Sequence Determinants of a Modelled Antibody Fv Interface on Bacterial Ribosomal Protein uL18

The target was the bacterial large ribosomal subunit protein uL18, a small, strongly basic protein that binds 5S ribosomal RNA. The binder was an antibody Fv, whose heavy and light variable domains are called HC and LC below. Every structure and every verdict on binding reported here was computed, and none has been tested by experiment. Residues are numbered sequentially along each chain as shown, not by an antibody numbering scheme.

Target sequence: MAQNVRKRRWLRRKKKTAKKLRASERTRLVVYRSSKHMYAQLVDSASGRTITSLSTRSPSIRAGLKSTKDVTAARRVGEAIAQLALERDIREVDFNRNGFVFTGRVQAVADGAREGGLRF

Starting design: VH: QVQLVQSGAEVKKPGASVKVSCRASGYTFTQQEMSWVRQAPGQGLEWMGWIFPKFDFDDYSQKLQGRVTMTTDTSTNTVYMELRTLQSDDTAVYYCARLLNDVTGSGYDLSLDVWGQGTTVTVSS VL: DVVMTQSPLSLPVTLGQPASISCRSSQSLVNDYGYNNLNWFQQGPGQSPRRLIYKASNRASGVPDRFSGSGSGTDFTLKISRVEAEDVGVYYCMQGLQYPLTFGGGTKVEIK

Predicted starting complex, target first:
Amino acid sequence: MAQNVRKRRWLRRKKKTAKKLRASERTRLVVYRSSKHMYAQLVDSASGRTITSLSTRSPSIRAGLKSTKDVTAARRVGEAIAQLALERDIREVDFNRNGFVFTGRVQAVADGAREGGLRF
Amino acid sequence: QVQLVQSGAEVKKPGASVKVSCRASGYTFTQQEMSWVRQAPGQGLEWMGWIFPKFDFDDYSQKLQGRVTMTTDTSTNTVYMELRTLQSDDTAVYYCARLLNDVTGSGYDLSLDVWGQGTTVTVSS
Amino acid sequence: DVVMTQSPLSLPVTLGQPASISCRSSQSLVNDYGYNNLNWFQQGPGQSPRRLIYKASNRASGVPDRFSGSGSGTDFTLKISRVEAEDVGVYYCMQGLQYPLTFGGGTKVEIK
Repeated sequence: MAQNVRKRRWLRRKKKTAKKLRASERTRLVVYRSSKHMYAQLVDSASGRTITSLSTRSPSIRAGLKSTKDVTAARRVGEAIAQLALERDIREVDFNRNGFVFTGRVQAVADGAREGGLRF
Repeated sequence: QVQLVQSGAEVKKPGASVKVSCRASGYTFTQQEMSWVRQAPGQGLEWMGWIFPKFDFDDYSQKLQGRVTMTTDTSTNTVYMELRTLQSDDTAVYYCARLLNDVTGSGYDLSLDVWGQGTTVTVSS
Repeated sequence: DVVMTQSPLSLPVTLGQPASISCRSSQSLVNDYGYNNLNWFQQGPGQSPRRLIYKASNRASGVPDRFSGSGSGTDFTLKISRVEAEDVGVYYCMQGLQYPLTFGGGTKVEIK
């Protein structure tokens, strides 16, 4: 009885420590939503350094769009940031909604990033 | 030594516009967002919107959408807030405040860590 | 929008005595990473606001240790262990969980 409780407590501590380390090691996919644009960046969560970024201001994203402020544009941002991540061997990210409610354009970025091959 | 220094008091008539400046020093201007908050006489604090110089992104409270514009000048580390079509209930002290948004460690934490000294805008006929 | 409600609206205190201010939110302020996104500000007479507390319980730089924040989820408290004359003013809570940023109505602390 006592040995099983001690082993279970040890396993819980080990699991919690591993989760904390994985979170601190993951690249974050951070979003910004303005009235007219959508922006996504890959951030090294430990250092805070930006690895890369793009937005609906980019000509390659904006080409062929009717609007930069709709869910279609946001989905394209998600797909494109996923490609930039995969080029850098980043397959798992921590999606950071950055204080924006997870609906509409913010959700579309996440959907596009998953469709583009990122796991989160 | 982060400092936010605002332009001086303004007296305006209804229907006019006002443009308040906020000059930042002591940090990398383009790396942090800025908010504006106003306080009518004897009243509480009302958040107006934000601007991010890094991306030149801005958004505003629903109440003020269409009447307020925020811009930056990165050569002088200055944020401007312009409020148009002024009415008497726009009389307030207007504050700029640095919007700290830590997207690392804690994920995000929207906070107003440094405040300007305030700019009184009086709208009277 | 997240509604922030403070109590009391007015808090007369005796110098050297403790003070306690309550803030409630219309929804949990715990973010996706487990942190409470609640701030406390102090605004002295004729002054701009000054941040006292962030993440519910962390004192900002330069804030005396007589100020402490506590609470989680929807219920938060600011305590002043021994009120000093310089503590007079209006105290505001603010949520930083999501846009738009919203403030409580304020609590005026005054010496009786």

The starting design was modelled against a strand-rich face of the target and the loop at target residues 97 to 101. HC CDR2 covered the first area: HC F52, F55 and F57 all packed on target Y32, F55 and F57 also reached target Y39, and HC D59 lay against target S34 and S35. HC CDR3 ran beside target R28, with the backbones of HC V103, T104 and G105 hydrogen-bonded to it. HC Y108 and LC D32 engaged target R97, LC Y33 met target D94, and HC W50 and LC Y99 packed on target F100. Each candidate below was built from the best design so far and compared with it.

1. The first candidate carried HC F52→Y. The phenylalanine, in CDR2, packed on target Y32. The substitution was predicted to be neutral with respect to affinity for the target, and the starting design was retained. The new tyrosine still packed on target Y32. Both side chains are aromatic, which probably explains why the added hydroxyl made little difference.

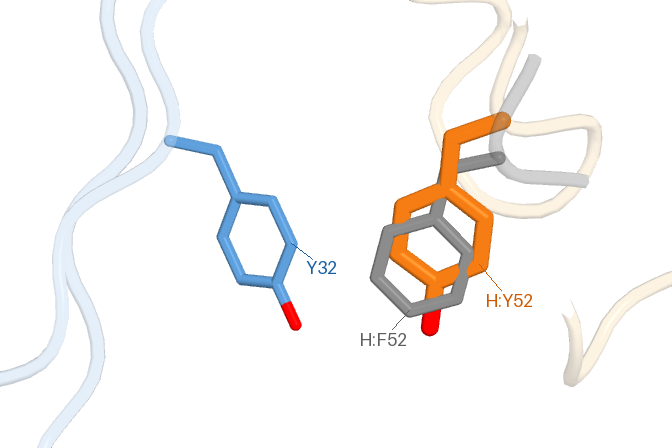
Close-up of HC F52→Y, with the old side chain in gray, the new one in orange and target Y32 in blue. These views use one predicted model apiece and draw its polar contacts as dashes; the description keeps to bonds found in a majority of the models.

2. The next candidate carried HC G107→T, in CDR3, where the glycine's backbone hydrogen-bonded to target N96. On this prediction, the substitution would make binding much weaker, and it was not carried forward. The threonine had no steady contact with the target. Contacts elsewhere went too: HC F55 on target Y32, HC D59 on target S35, and the hydrogen bond from HC Y108 to target R97. Glycine has no side chain, so the bulk added by threonine may have disturbed the loop.

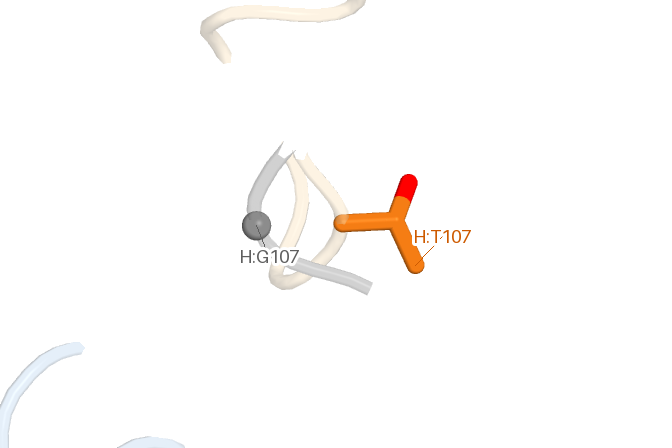
Close-up of HC G107→T, with the old binder laid onto the new pose and no target residue close enough to be drawn.

3. Three substitutions were then made together: HC F52→L, HC T104→V and LC Y99→F. HC F52 packed on target Y32. HC T104 packed on target S45 and G48 and held target R28 through its backbone. LC Y99 packed on target G99 and F100 and shared a backbone-to-backbone hydrogen bond with G99. The predicted binding call for the trio was a loss, and a large one, so the starting design stayed in place. The model did not settle on a reliable placement, so no new contacts could be read, and the loss could not be assigned to any one of the three.

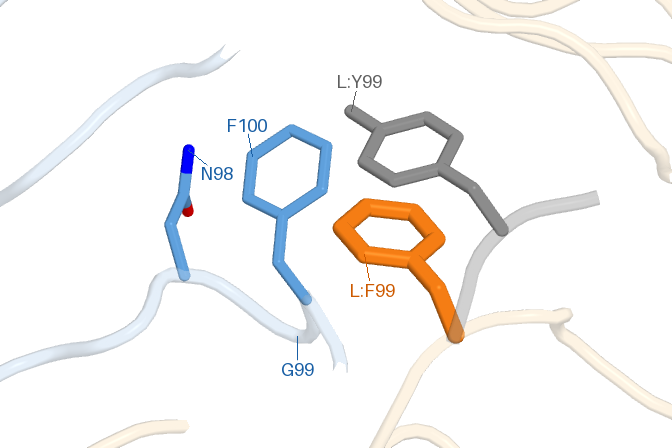
Close-up of LC Y99→F, with target N98, G99 and F100 drawn.

4. Another candidate combined HC N101→H, HC L110→S and LC Y33→T. HC N101 hydrogen-bonded to target N98, and HC L110 only grazed target G99. LC Y33 hydrogen-bonded to target D94 and packed on D94 and N96. For the combination on this target, the prediction was a probable impairment, large in size, and it was set aside. The complex could not be modelled with confidence. Threonine is smaller than tyrosine and lacks its ring, so poorer packing at LC 33 may have contributed, but the three effects were not separated.

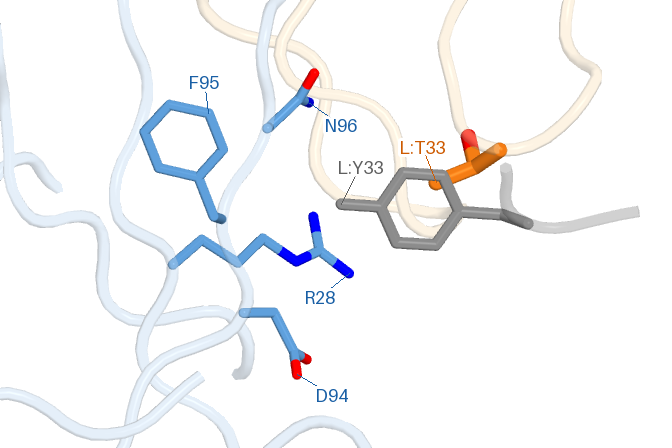
Close-up of LC Y33→T, with target R28, D94, F95 and N96 drawn.

5. HC D58→Y was tried alone. The aspartate, in CDR2, made only marginal contact with target S34 and S35. The predicted consequence of the substitution was severely weakened binding, and the starting design was kept. No dependable pose emerged. The sparse contacts of the aspartate do not explain so large an effect. The change removed a negative charge and added a bulky ring, and either could have mattered.

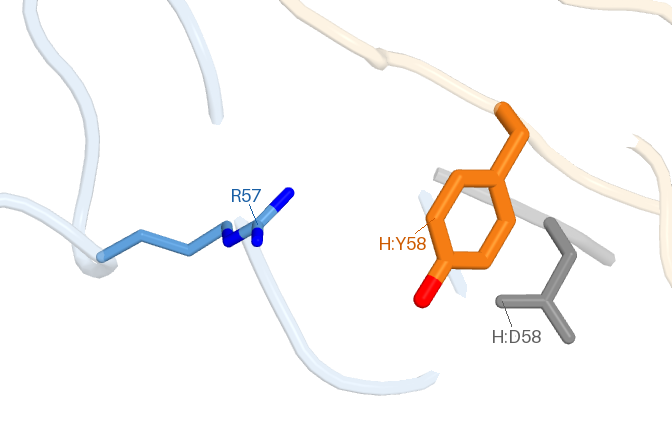
Close-up of HC D58→Y, with target R57 drawn.

6. HC T104→V, one of the three changes in the third candidate, was next made by itself. The threonine packed on target S45 and G48, and its backbone hydrogen-bonded to target R28. Taken on its own, the substitution appeared in the prediction to disfavor binding strongly, and it was rejected. Contacts for the valine could not be read with confidence. Valine is close to threonine in size but lacks the hydroxyl, so the loss suggests that a polar side chain suited this position. It also showed that this change alone could have accounted for a large loss in the earlier trio.

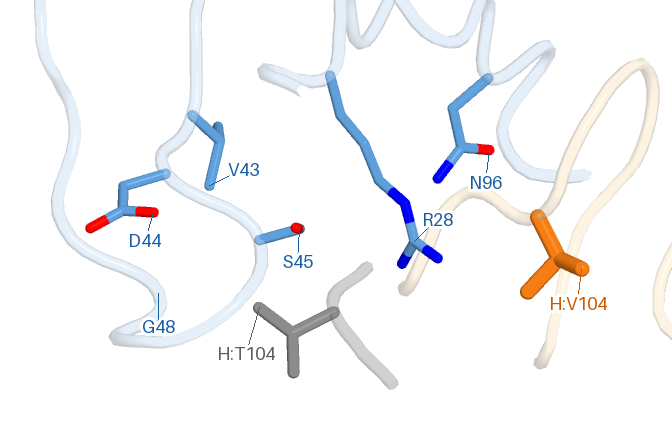
Close-up of HC T104→V, with the variant laid onto the earlier design's pose and target R28, V43, D44, S45, G48 and N96 drawn.

7. The following candidate joined HC W50→Y, HC V103→L and LC D32→L. HC W50 packed on target F100. HC V103 packed on target V30 and hydrogen-bonded to R28 through its backbone. LC D32 formed a salt bridge with target R97. The combination was predicted to reduce affinity for the target greatly, and the starting design remained the best. The new interface was too uncertain to describe. Leucine carries no charge and cannot form the salt bridge to R97, a plausible part of the loss, though the other two changes were not ruled out.

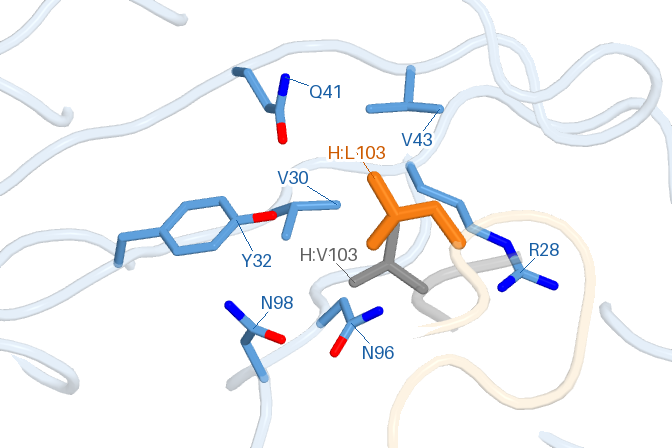
Close-up of HC V103→L, with target R28, V30, Y32, Q41, V43, N96 and N98 drawn.

8. HC F55→L was tested alone in CDR2, where the phenylalanine packed on target Y32 and Y39. On this prediction, the substitution would make binding stronger, and it was carried forward as the best design so far. The leucine kept both tyrosine contacts. Elsewhere the model lost the packing of HC T104 on target S45, the HC G107 backbone hydrogen bond to N96, and the salt bridge from LC D32 to R97. The contact changes therefore do not explain the gain. A smaller hydrophobic side chain may simply have fitted better between the two tyrosines.

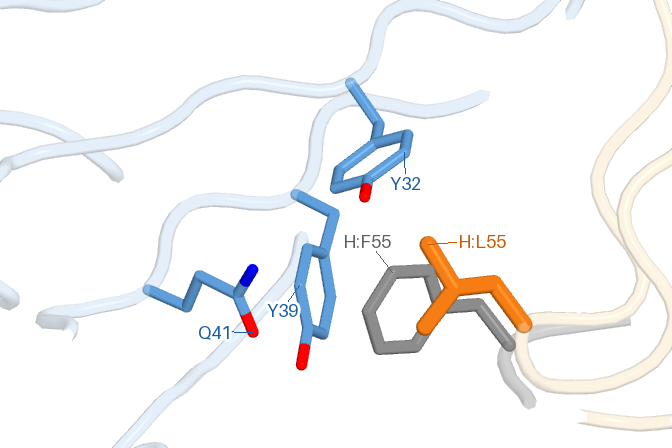
Close-up of HC F55→L, with target Y32, Y39 and Q41 drawn.

9. HC W50→D was introduced into this new design. The tryptophan packed on target F100. The predicted binding call was again a large loss, and the leucine-55 design was retained. The aspartate could not be placed reliably against the target. It is small and charged, and so a poor substitute for a large aromatic side chain beside a phenylalanine.

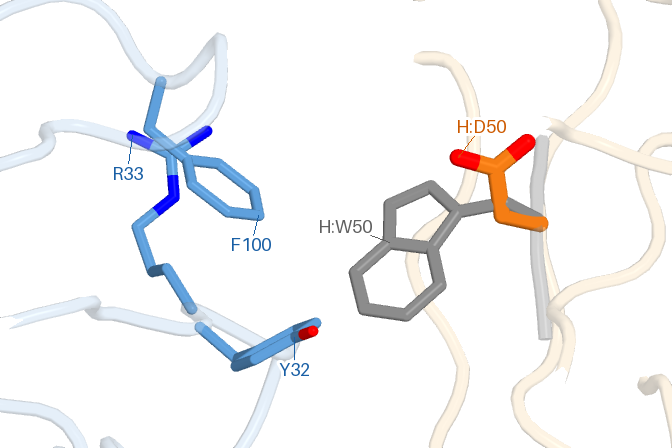
Close-up of HC W50→D, with the variant laid onto the earlier design's pose and target Y32, R33 and F100 drawn.

10. HC F57→W enlarged a CDR2 side chain that packed on target Y32, S34, H37, M38 and Y39. On the target, the prediction was a probable impairment, plain rather than severe, and the substitution was dropped. The tryptophan packed on target Y32, Y39, Q41 and S53. HC E33 gained a hydrogen bond to Y32, and HC D59 gained one to the backbone of S35. However, HC W50 moved from F100 to Y32, and HC L55 lost both its tyrosine contacts. The larger ring system probably crowded its neighbors.

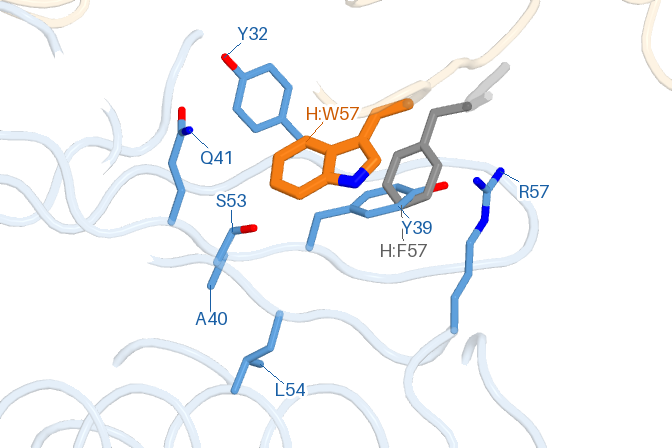
Close-up of HC F57→W, with target Y32, Y39, A40, Q41, S53, L54 and R57 drawn.

11. HC D59→N altered the end of CDR2, where the aspartate packed on target S34 and S35. The predicted consequence was greatly weakened binding, and the best design so far was unchanged. No trustworthy set of contacts could be read for the asparagine. The two side chains are nearly the same size, so the loss of negative charge facing a strongly basic target is the likelier cause.

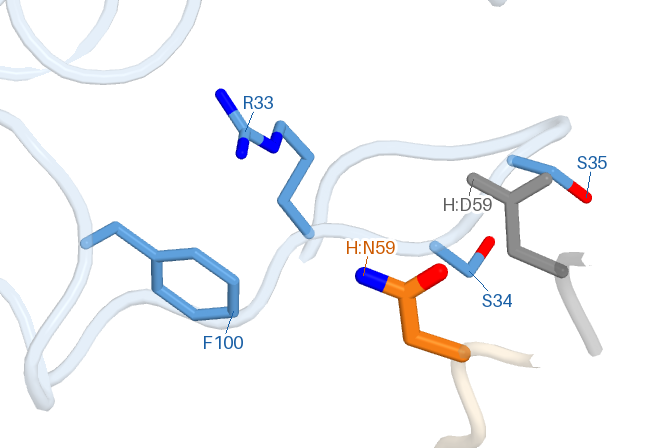
Close-up of HC D59→N, with target R33, S34, S35 and F100 drawn.

12. HC F57→A returned to position 57, this time removing most of the side chain that packed on target Y32, S34, H37, M38 and Y39. Taken on its own, the substitution appeared in the prediction to favor binding, and it was carried forward. The alanine touched only target Y39. HC D59 now hydrogen-bonded through its side chain to both the side chain and the backbone of S35, and HC W50 packed on Y32. A backbone hydrogen bond between HC D58 and S35 was lost, as was the packing of LC Q98 on V101. With tryptophan worse and alanine better than phenylalanine, less bulk seemed to suit this position.

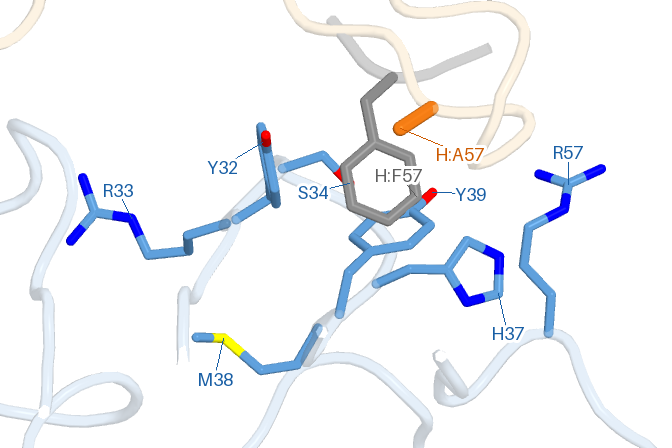
Close-up of HC F57→A, with target Y32, R33, S34, H37, M38, Y39 and R57 drawn.

13. The next candidate combined HC E33→M, HC F52→Y and HC Y108→T. HC E33 barely met target Y32, and HC F52 packed on it. HC Y108 hydrogen-bonded to target R97 and packed on R97, N98 and G99. Together the substitutions were predicted to enhance affinity for the target, and all three were carried forward. Methionine 33 and tyrosine 52 both packed on Y32, while threonine 108 hydrogen-bonded to N96 and packed on N98. Backbone hydrogen bonds from HC V103 and G107 to N96 were lost. Replacing a charged side chain with a hydrophobic one beside Y32 may have helped, but the gain belonged to the set. HC F52→Y had been neutral alone in the starting design.

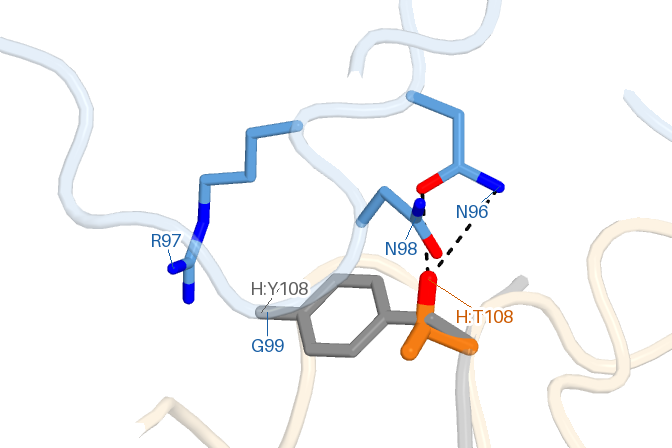
Close-up of HC Y108→T, with target N96, R97, N98 and G99 drawn.

14. HC D102→N changed a CDR3 residue with no steady target contact. On this prediction, the substitution would make binding no different, and the best design so far was kept. The asparagine also made no steady contact, which fits the flat result. The only other recorded change was that HC L55 no longer packed on target Y39.

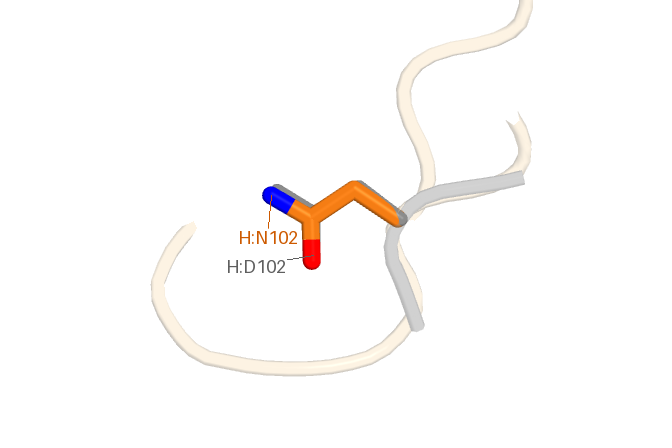
Close-up of HC D102→N, with no target residue close enough to be drawn.

15. HC D59→K reversed the charge at position 59, where the aspartate packed on target S34 and hydrogen-bonded to the side chain and backbone of S35. The predicted binding call was a loss, and a large one, so the aspartate was retained. The lysine's contacts could not be resolved with confidence. A positive charge is likely to be unwelcome against so basic a target, in keeping with the earlier loss on neutral asparagine.

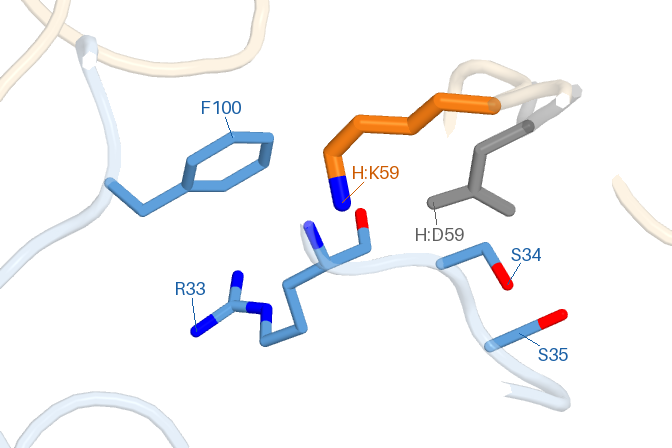
Close-up of HC D59→K, with the variant laid onto the earlier design's pose and target R33, S34, S35 and F100 drawn.

16. The last candidate joined HC D59→S, LC Y33→F and LC Y35→E. HC D59 made the S34 and S35 contacts just described. LC Y33 packed on target A23, R28 and D94 and hydrogen-bonded to D94, while LC Y35 packed on K20. For the combination on the target, the prediction was a probable impairment, plain in size, and it was not adopted. Serine 59 only brushed R33 and S34, phenylalanine 33 packed on K20 alone, and glutamate 35 found no steady contact. HC T108 also lost its contacts with N96 and N98. Phenylalanine lacks the hydroxyl of tyrosine, consistent with the lost bond to D94, but no single change could be blamed.

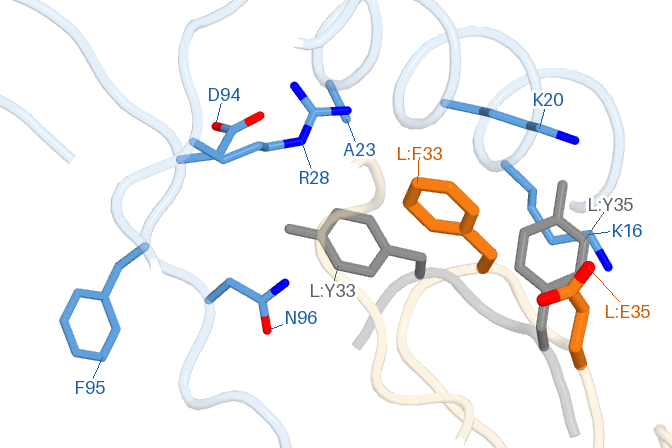
Close-up of LC Y33→F and LC Y35→E, with target K16, K20, A23, R28, D94, F95 and N96 drawn.

The best design overall was therefore the one reached with the thirteenth candidate. It carried HC E33→M, F52→Y, F55→L, F57→A and Y108→T, with the light chain unchanged, and its predicted improvement over the starting design was large.

Final design: VH: QVQLVQSGAEVKKPGASVKVSCRASGYTFTQQMMSWVRQAPGQGLEWMGWIYPKLDADDYSQKLQGRVTMTTDTSTNTVYMELRTLQSDDTAVYYCARLLNDVTGSGTDLSLDVWGQGTTVTVSS VL: DVVMTQSPLSLPVTLGQPASISCRSSQSLVNDYGYNNLNWFQQGPGQSPRRLIYKASNRASGVPDRFSGSGSGTDFTLKISRVEAEDVGVYYCMQGLQYPLTFGGGTKVEIK

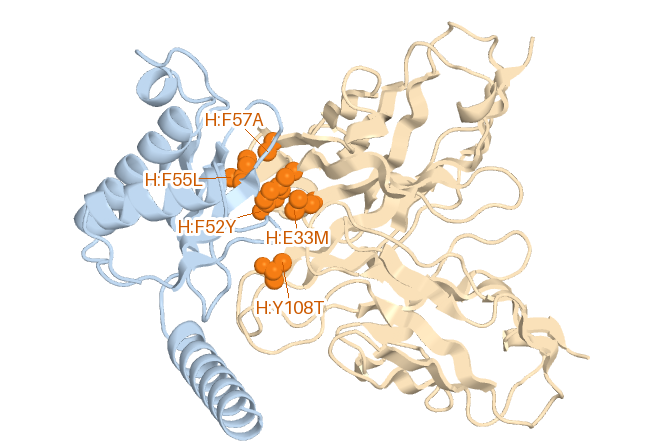
The whole final complex, with the target in pale blue, the binder in pale orange and the side chains that differ from the start shown as orange spheres.

Taken together, the predictions favored a binder that placed modest hydrophobic and aromatic side chains on target Y32 and Y39. Leucine was preferred to phenylalanine at HC 55, and alanine to phenylalanine or tryptophan at HC 57, so extra bulk there is best avoided. Either phenylalanine or tyrosine served at HC 52. Methionine at HC 33 and threonine at HC 108 belonged to an improved set, but their separate worth is unknown.

The clearest requirement was for aspartate at HC 59, beside target S34 and S35: asparagine and lysine each brought large predicted losses, and serine appeared in a weaker combination. The predictions also favored keeping aspartate at HC 58, tryptophan rather than aspartate at HC 50, threonine rather than valine at HC 104, and glycine rather than threonine at HC 107. HC 102 tolerated a change from aspartate to asparagine.

On the light chain, the evidence was less direct. Aspartate at LC 32, facing target R97, and the tyrosines at LC 33, 35 and 99 were altered only in combinations that lost. Keeping them is the cautious choice, not a proven need.